A phenylalanine on a helix of the target, a plasmid stabilization protein from Burkholderiales, lies amid a nonpolar patch bordered by charged residues. The designs here are 70-residue minibinders facing that patch. Every structure and outcome is computed rather than measured, with each effect resting on a model's assessment of the predicted interface.

Target sequence: MSGNFKVRYTDEARNDLIELFDFLLQEAETIEDFDHAQDAIDTLRDEVEHRLGRAPFLYRKSSAGSVFQRELIIPLRGRGYVALYEIENAGTVTVLALRHQREDDYH

Starting binder: MKKKKKLSKKERLERYEKAEKYAEKYFKKFKKKLPEALSDPENREKVFNGLKRTFELFFGPYVEEEEEEQ

The two are predicted to dock like this:
């Protein structure tokens, strides 16, 4: 059974999704690449919602951020993504930001 | 801070209109990048409809889970 957390995005996190998609489209050189960009964004959203919807307490607190913030690292087909989130109430997780994984994220 | 209501018909329409505006913006950008590929009407339709779908997911009624009314 999946967890009972509802996953929501702030406006900033939605803009981050747009920017991540924009980045993938800038790399696209064919119509097939466009399809892959859409698949990547859909998969990223599915992973975030699935993992945070099930067990948002499993992932580490941000070492560089607010004491209430947590990070989920999502490896996805040769790319890494980081979702910054908070657990708001019993049953709700709010995604605050999304970005590409950087070298600093694994130290 | 938790949202516990369904979107009204007006709010859903506004989100679809926003998604279409983003799709138009990105379609123009992508068409400049791939002008030969997008000279084909089937490719234009596929790309524009794909963009609409993607931005509808970002802004549309399915971004928030359905909630019971209090």
């Amino acid at each position: 059974m999946s967890g009972n957390f509802k996953v929501r995005y702030t406006d900033e996190a939605r803009n981050d999704l747009i920017e991540l998609f924009d980045f993938l489209l800038q790399e696209a050189e064919t119509i097939e690449d466009f399809d892959h960009a859409q698949d990547a964004i859909d998969t990223l959203r599915d992973e975030v919602e699935h993992r945070l919807g099930r067990a948002p307490f499993l992932y580490r607190k941000s070492s560089a951020g607010s004491v209430f913030q947590r990070e989920l690292i999502i490896p996805l087909r040769g790319r890494g993504y980081v979702a910054l989130y908070e657990i708001e109430n019993a049953g709700t997780v709010t995604v605050l930001a999304l970005r590409h994984q950087r070298e600093d994220d694994y130290h | 801070m938790k949202k516990k209501k369904k979107l009204s018909k007006k709010e859903r329409l506004e989100r679809y209109e926003k998604a279409e505006k983003y799709a138009e913006k990105y379609f123009k950008k992508f068409k400049k990048k791939l002008p030969e590929a997008l000279s084909d009407p089937e490719n234009r339709e596929k790309v524009f409809n794909g963009l609409k779908r993607t931005f509808e997911l970002f802004f549309g009624p399915y971004v928030e889970e359905e909630e019971e009314e209090q």

That phenylalanine is the target's Phe21. The binder's third helix lies across it and the neighboring Ile18 and Phe34, while the first helix reaches toward the target's Asp22 and the loop around Ala28. Each round starts from the best design so far.

## Round 1: position 47

What does V47I do in the binder's third helix? Computed binding is about the same. Valine packs against the target's Phe34, and the longer isoleucine also reaches Ile31, without evident benefit. The starting design stays.

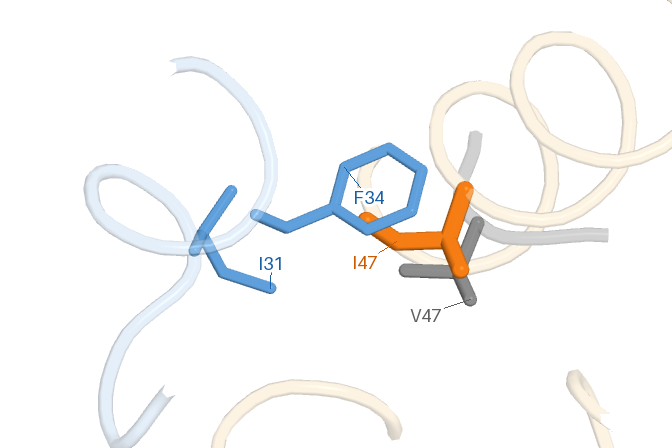
V47I beside target Ile31 and Phe34, with the old side chain gray, the new one orange and target residues blue. Here and below, any dashes link polar atoms that lie close in one sampled model; the discussion ignores those that don't recur across predictions.

## Round 2: position 26

How does Y26S, in the first helix, fare? It ranks about level and is not kept. Tyrosine rests on the target's Ile18 and Asp22 and hydrogen-bonds to the latter, whereas serine only grazes Leu25. The tyrosine's contacts seem dispensable.

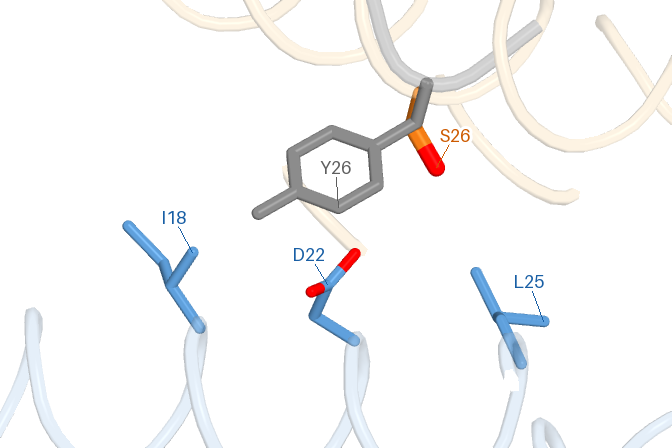
Y26S with target Ile18, Asp22 and Leu25.

## Round 3: position 34

What follows from L34Y, in the loop after the first helix? It is predicted to impair binding greatly and is dropped. Leucine lies against the target's Glu29 and Thr30. Tyrosine shifts to Ala28 and Glu29, hydrogen-bonding to the Ala28 backbone, while the binder's Phe30 loses Ala28 and its Phe58 loses Arg45. Accommodating the hydroxyl may disturb the wider fit.

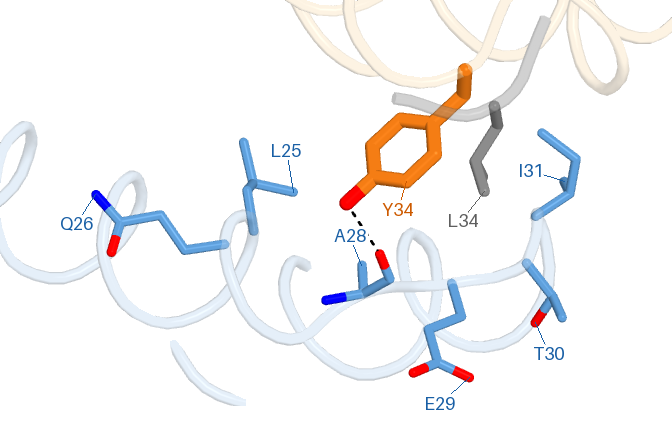
L34Y with the target stretch from Leu25 to Ile31.

## Round 4: positions 50 and 59

How does the third helix respond to G50M/F59E? The pair ranks far worse and is discarded. Methionine keeps glycine's backbone hydrogen bond to the target's Gln38 and adds packing on Phe34, Asp35 and Gln38. Glutamate gives up phenylalanine's contact with the target's Ile18 and only brushes Arg14. Crowding at 50 or lost nonpolar cover at 59 could be responsible.

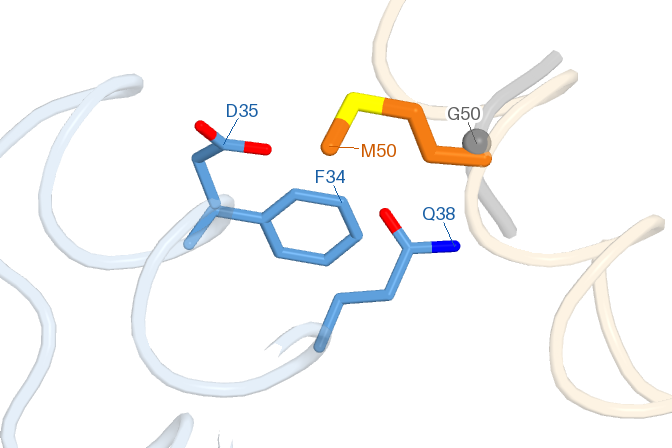
G50M with target Phe34, Asp35 and Gln38.

## Round 5: position 22

What is the effect of Y22N in the first helix? The calculation is indifferent, so tyrosine stays. Its ring touches the target's Ile18, while asparagine finds no lasting partner. Other binder residues also cover Ile18, which may explain the tolerance.

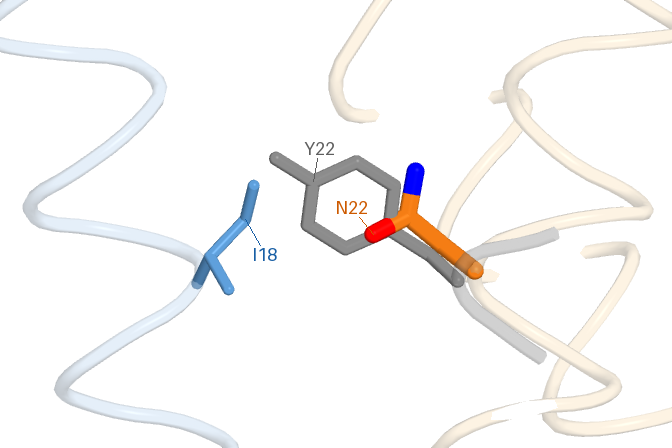
Y22N with target Ile18.

## Round 6: position 58

What happens with F58I, near the end of the third helix? It is predicted to improve binding and is carried forward. Phenylalanine contacts the target's Leu17, Ile18, Phe21, Ile41 and Arg45. Isoleucine keeps Leu17, Ile18 and Ile41 and now packs on Arg14, which also hydrogen-bonds to the binder's backbone at 58 and Gly60.

Nearby, the binder's Leu57 picks up Arg45, and its Thr54 trades a hydrogen bond to Gln38 for packing on Ile41. A smaller nonpolar side chain plausibly lets the helix end settle against the target.

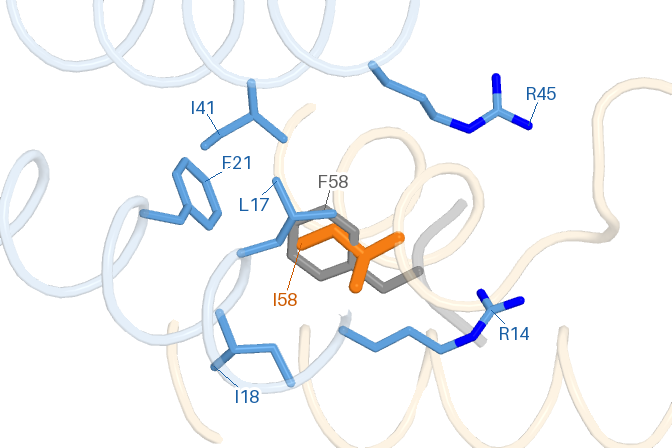
F58I with target Arg14, Leu17, Ile18, Phe21, Ile41 and Arg45.

## Round 7: position 2

How does K2Y, near the binder's N-terminus, compare? Computed binding hardly moves, and lysine is retained. It has no steady partner, and tyrosine merely skims the target's Glu88.

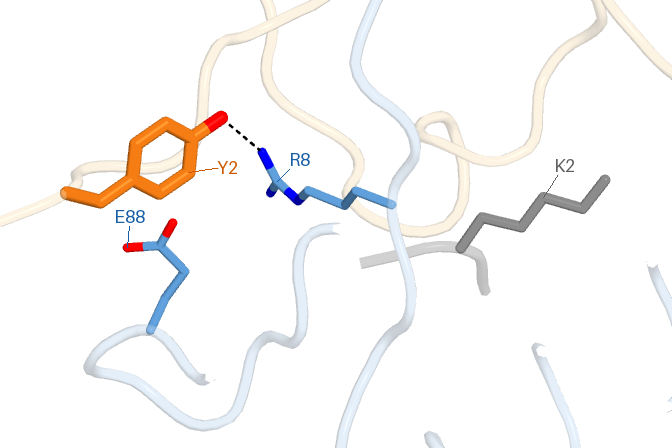
K2Y near target Arg8 and Glu88, with the old binder laid onto the new pose.

## Round 8: positions 34 and 64

What do the loop mutations L34F/E64D bring? The ranking is essentially unchanged, and neither is kept. Phenylalanine preserves leucine's contacts with the target's Glu29 and Thr30 and adds Ala28. The shorter aspartate loses glutamate's salt bridge to the target's Lys6. Either both changes matter little or they offset each other.

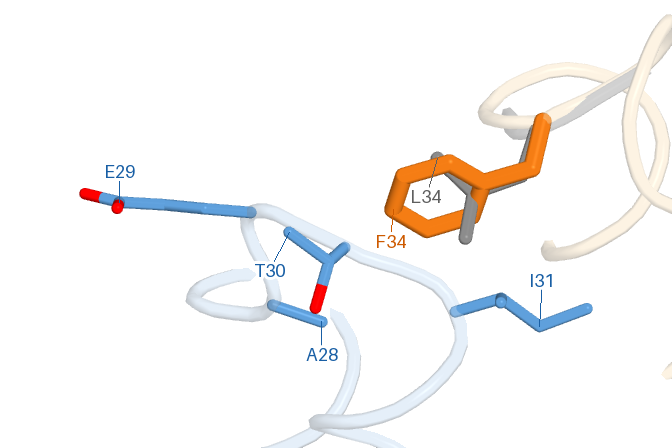
L34F with target Ala28, Glu29, Thr30 and Ile31.

## Round 9: positions 61 and 62

What about P61E/Y62I, just past the third helix? Predicted binding holds steady, and the pair is set aside. Proline's faint contact with the target's Arg45 disappears, while isoleucine packs on Tyr9 as tyrosine did. That contact apparently needs no aromatic ring.

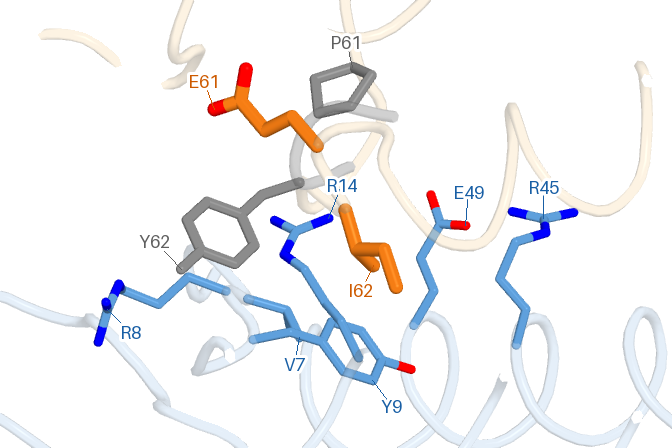
P61E/Y62I with target Val7, Arg8, Tyr9, Arg14, Arg45 and Glu49.

## Round 10: position 1

Does M1G change anything? It ranks about the same and is not adopted. Neither methionine nor glycine engages the target steadily at this tip of the binder.

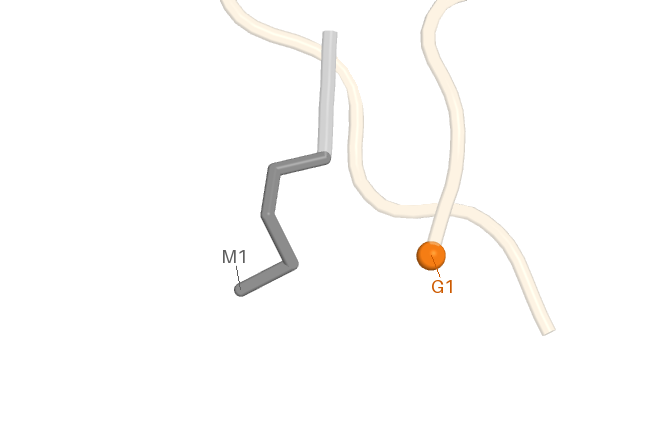
M1G, with the old binder laid onto the new pose and no target residue close enough to draw.

## Round 11: position 66

How does E66A, in the acidic tail, perform? The calculation has no preference, so glutamate remains. Neither side chain holds a target contact. The binder's Gly60 loses its backbone hydrogen bond to Arg14, suggesting that this bond alone is not decisive.

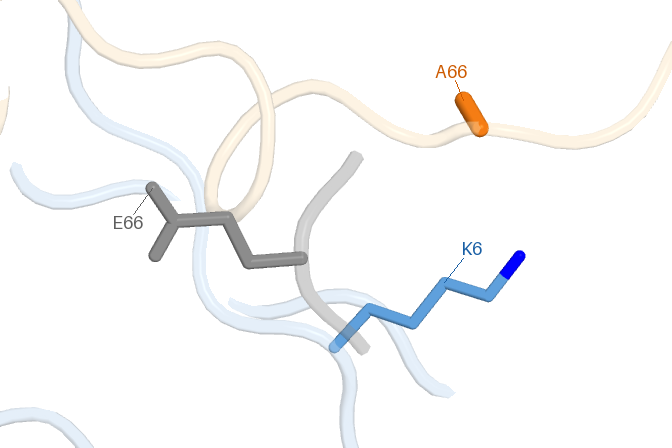
E66A near target Lys6, with the old binder laid onto the new pose.

## Round 12: position 34

What does L34F do on its own? Computed binding stays level, and leucine is kept. The ring again adds the target's Ala28 to Glu29 and Thr30. Since phenylalanine is tolerated, tyrosine's earlier penalty more likely reflects its hydroxyl than its bulk, although that round preceded F58I.

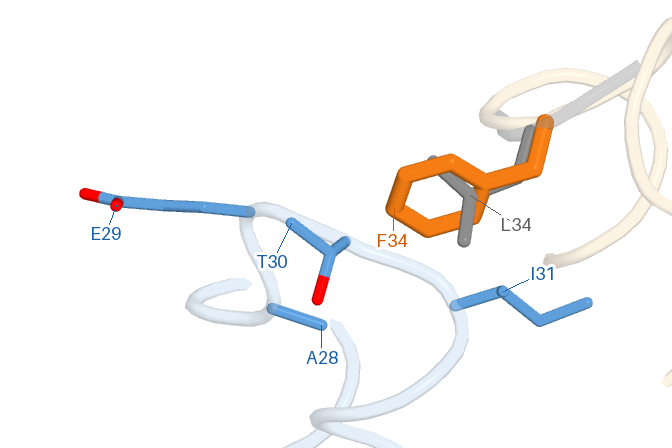
L34F against target Ala28, Glu29, Thr30 and Ile31.

## Round 13: positions 34 and 64

Where does L34F/E64Y rank? It roughly ties with the best design so far, which stands. Phenylalanine sits as before, while tyrosine abandons glutamate's salt bridge to the target's Lys6 and finds no replacement. With L34F neutral alone, that bridge appears to contribute little.

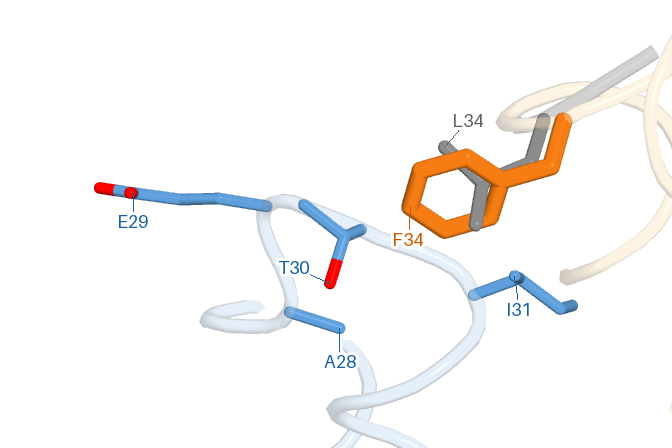
L34F beside target residues Ala28 through Ile31.

## Round 14: positions 38 and 51

What comes of L38M/L51E, in the second and third helices? The pair is strongly disfavored by the calculation and is dropped. Beforehand, the binder's Leu38 scarcely reaches the target's Ile31, while its Leu51 packs on Phe21 and Phe34. The variant has no reliable pose, so its contacts are unknown. Burying a charge against those rings is the likelier problem, though neither mutation is tested alone.

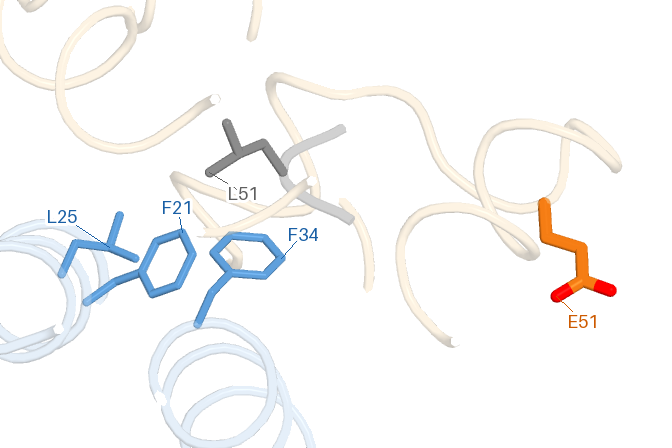
L51E with target Phe21, Leu25 and Phe34, the variant laid onto the earlier design's pose.

## Round 15: positions 30 and 62

How does F30W/Y62Q turn out? Computed binding goes down, so both are left behind. In the first helix, tryptophan keeps phenylalanine's contacts with the target's Ala28 and Phe34 and adds Leu25 and Thr30. Glutamine keeps tyrosine's contact with the target's Tyr9, hydrogen-bonds to its backbone and adds Arg8. The binder's Asn43 loses Ile31, but the largely expanded contacts do not explain the decline.

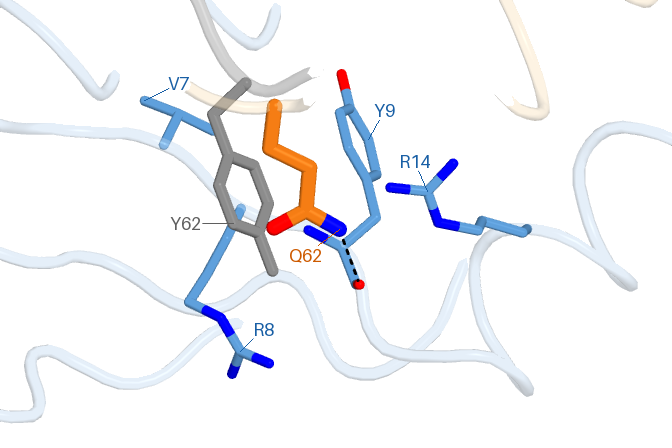
Y62Q with target Val7, Arg8, Tyr9 and Arg14.

## Round 16: positions 38 and 47

What is the result of L38V/V47M? It is predicted to destabilize the complex and is not kept. Valine at 38 loses leucine's slight touch on the target's Ile31, and methionine at 47 packs on Phe34 as valine did. The binder's Lys46 also loses Ile31, and its Tyr62 loses Tyr9. Altered packing between the binder's helices is one possible cause.

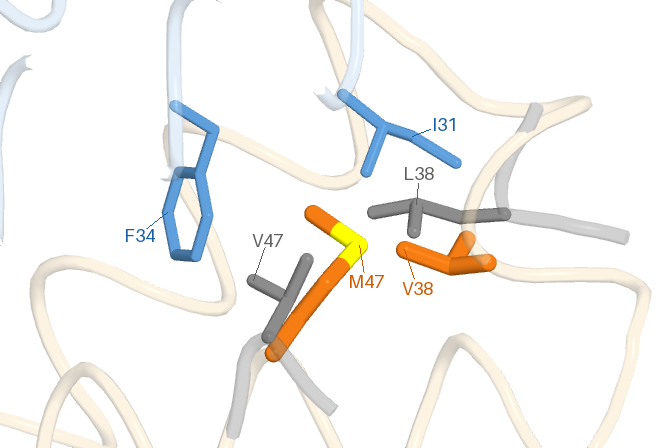
L38V/V47M with target Ile31 and Phe34.

## Round 17: positions 57 and 62

What does L57D/Y62N do around the end of the third helix? The pair ranks better and becomes the best design so far. Asparagine replaces tyrosine's packing on the target's Tyr9 with a hydrogen bond to that residue's backbone, and also hydrogen-bonds to Arg14 and rests on Arg8. Aspartate keeps leucine's backbone hydrogen bond to the target's Arg45 but loses the packing there and sits near the like-charged Asp42.

The binder's Thr54 also regains its hydrogen bond to Gln38. Asparagine's polar contacts offer a plausible explanation, but the credit cannot be divided.

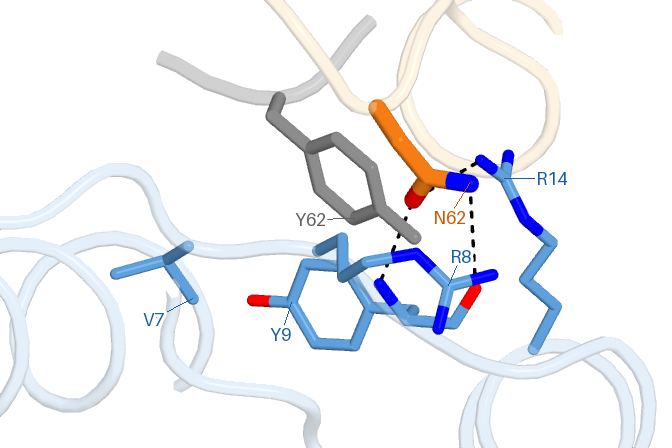
Y62N with target Val7, Arg8, Tyr9 and Arg14.

## Round 18: positions 26 and 29

How does the first helix take Y26L/K29V? The pair is predicted to impair binding and is dropped. Leucine moves from tyrosine's partners, the target's Ile18 and Asp22, to Leu25. Valine loses lysine's salt bridge to Asp22 and contacts nothing consistently. Because Y26S was tolerated earlier, the lost bridge is the stronger suspect, though this remains an inference.

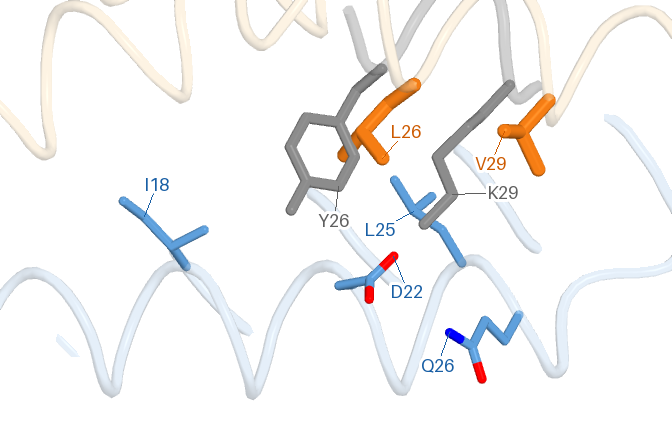
Y26L/K29V with target Ile18, Asp22, Leu25 and Gln26.

## What the predictions favor

The best design overall comes from round 17 and carries L57D/F58I/Y62N. It ranks far better than the start, with a confidently predicted interface.

Final binder: MKKKKKLSKKERLERYEKAEKYAEKYFKKFKKKLPEALSDPENREKVFNGLKRTFEDIFGPNVEEEEEEQ

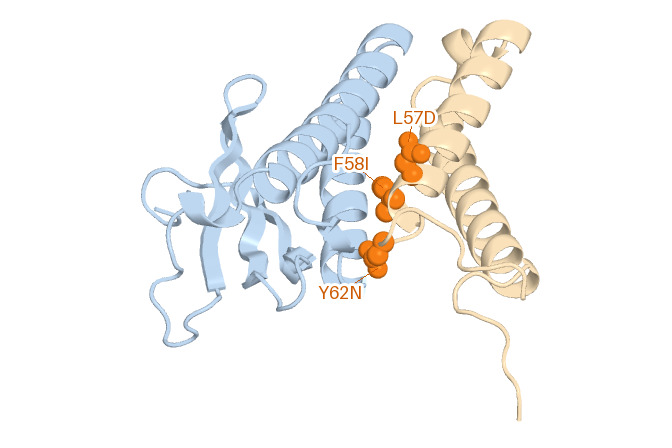
The final complex, with the target pale blue, the binder pale orange and side chains that differ from the start as orange spheres.

The predictions favor nonpolar cover for the target's Ile18, Phe21 and Phe34, supplied by binder Phe30, Val47, Leu51, Phe55 and Phe59. The clearest single preference is isoleucine over phenylalanine at binder position 58, beside the target's Arg14 and Leu17.

Around that core, the favored design uses polar partners: binder Asn62 for the target's Tyr9 backbone and Arg14, Thr54 for Gln38, Lys29 for Asp22, Lys46 for Asp35 and Arg53 for Asp42. Asn62 is supported only together with Asp57. Binder positions 1, 2, 22, 64 and 66 appear permissive.

The calculation argues against tyrosine at binder position 34, where leucine or phenylalanine serves. Paired mutations also caution against acidic residues at 51 or 59, bulk at 30 or 50, reshaping 38 and 47 together, and removing Lys29. On this target, added contacts alone do not reliably raise predicted binding.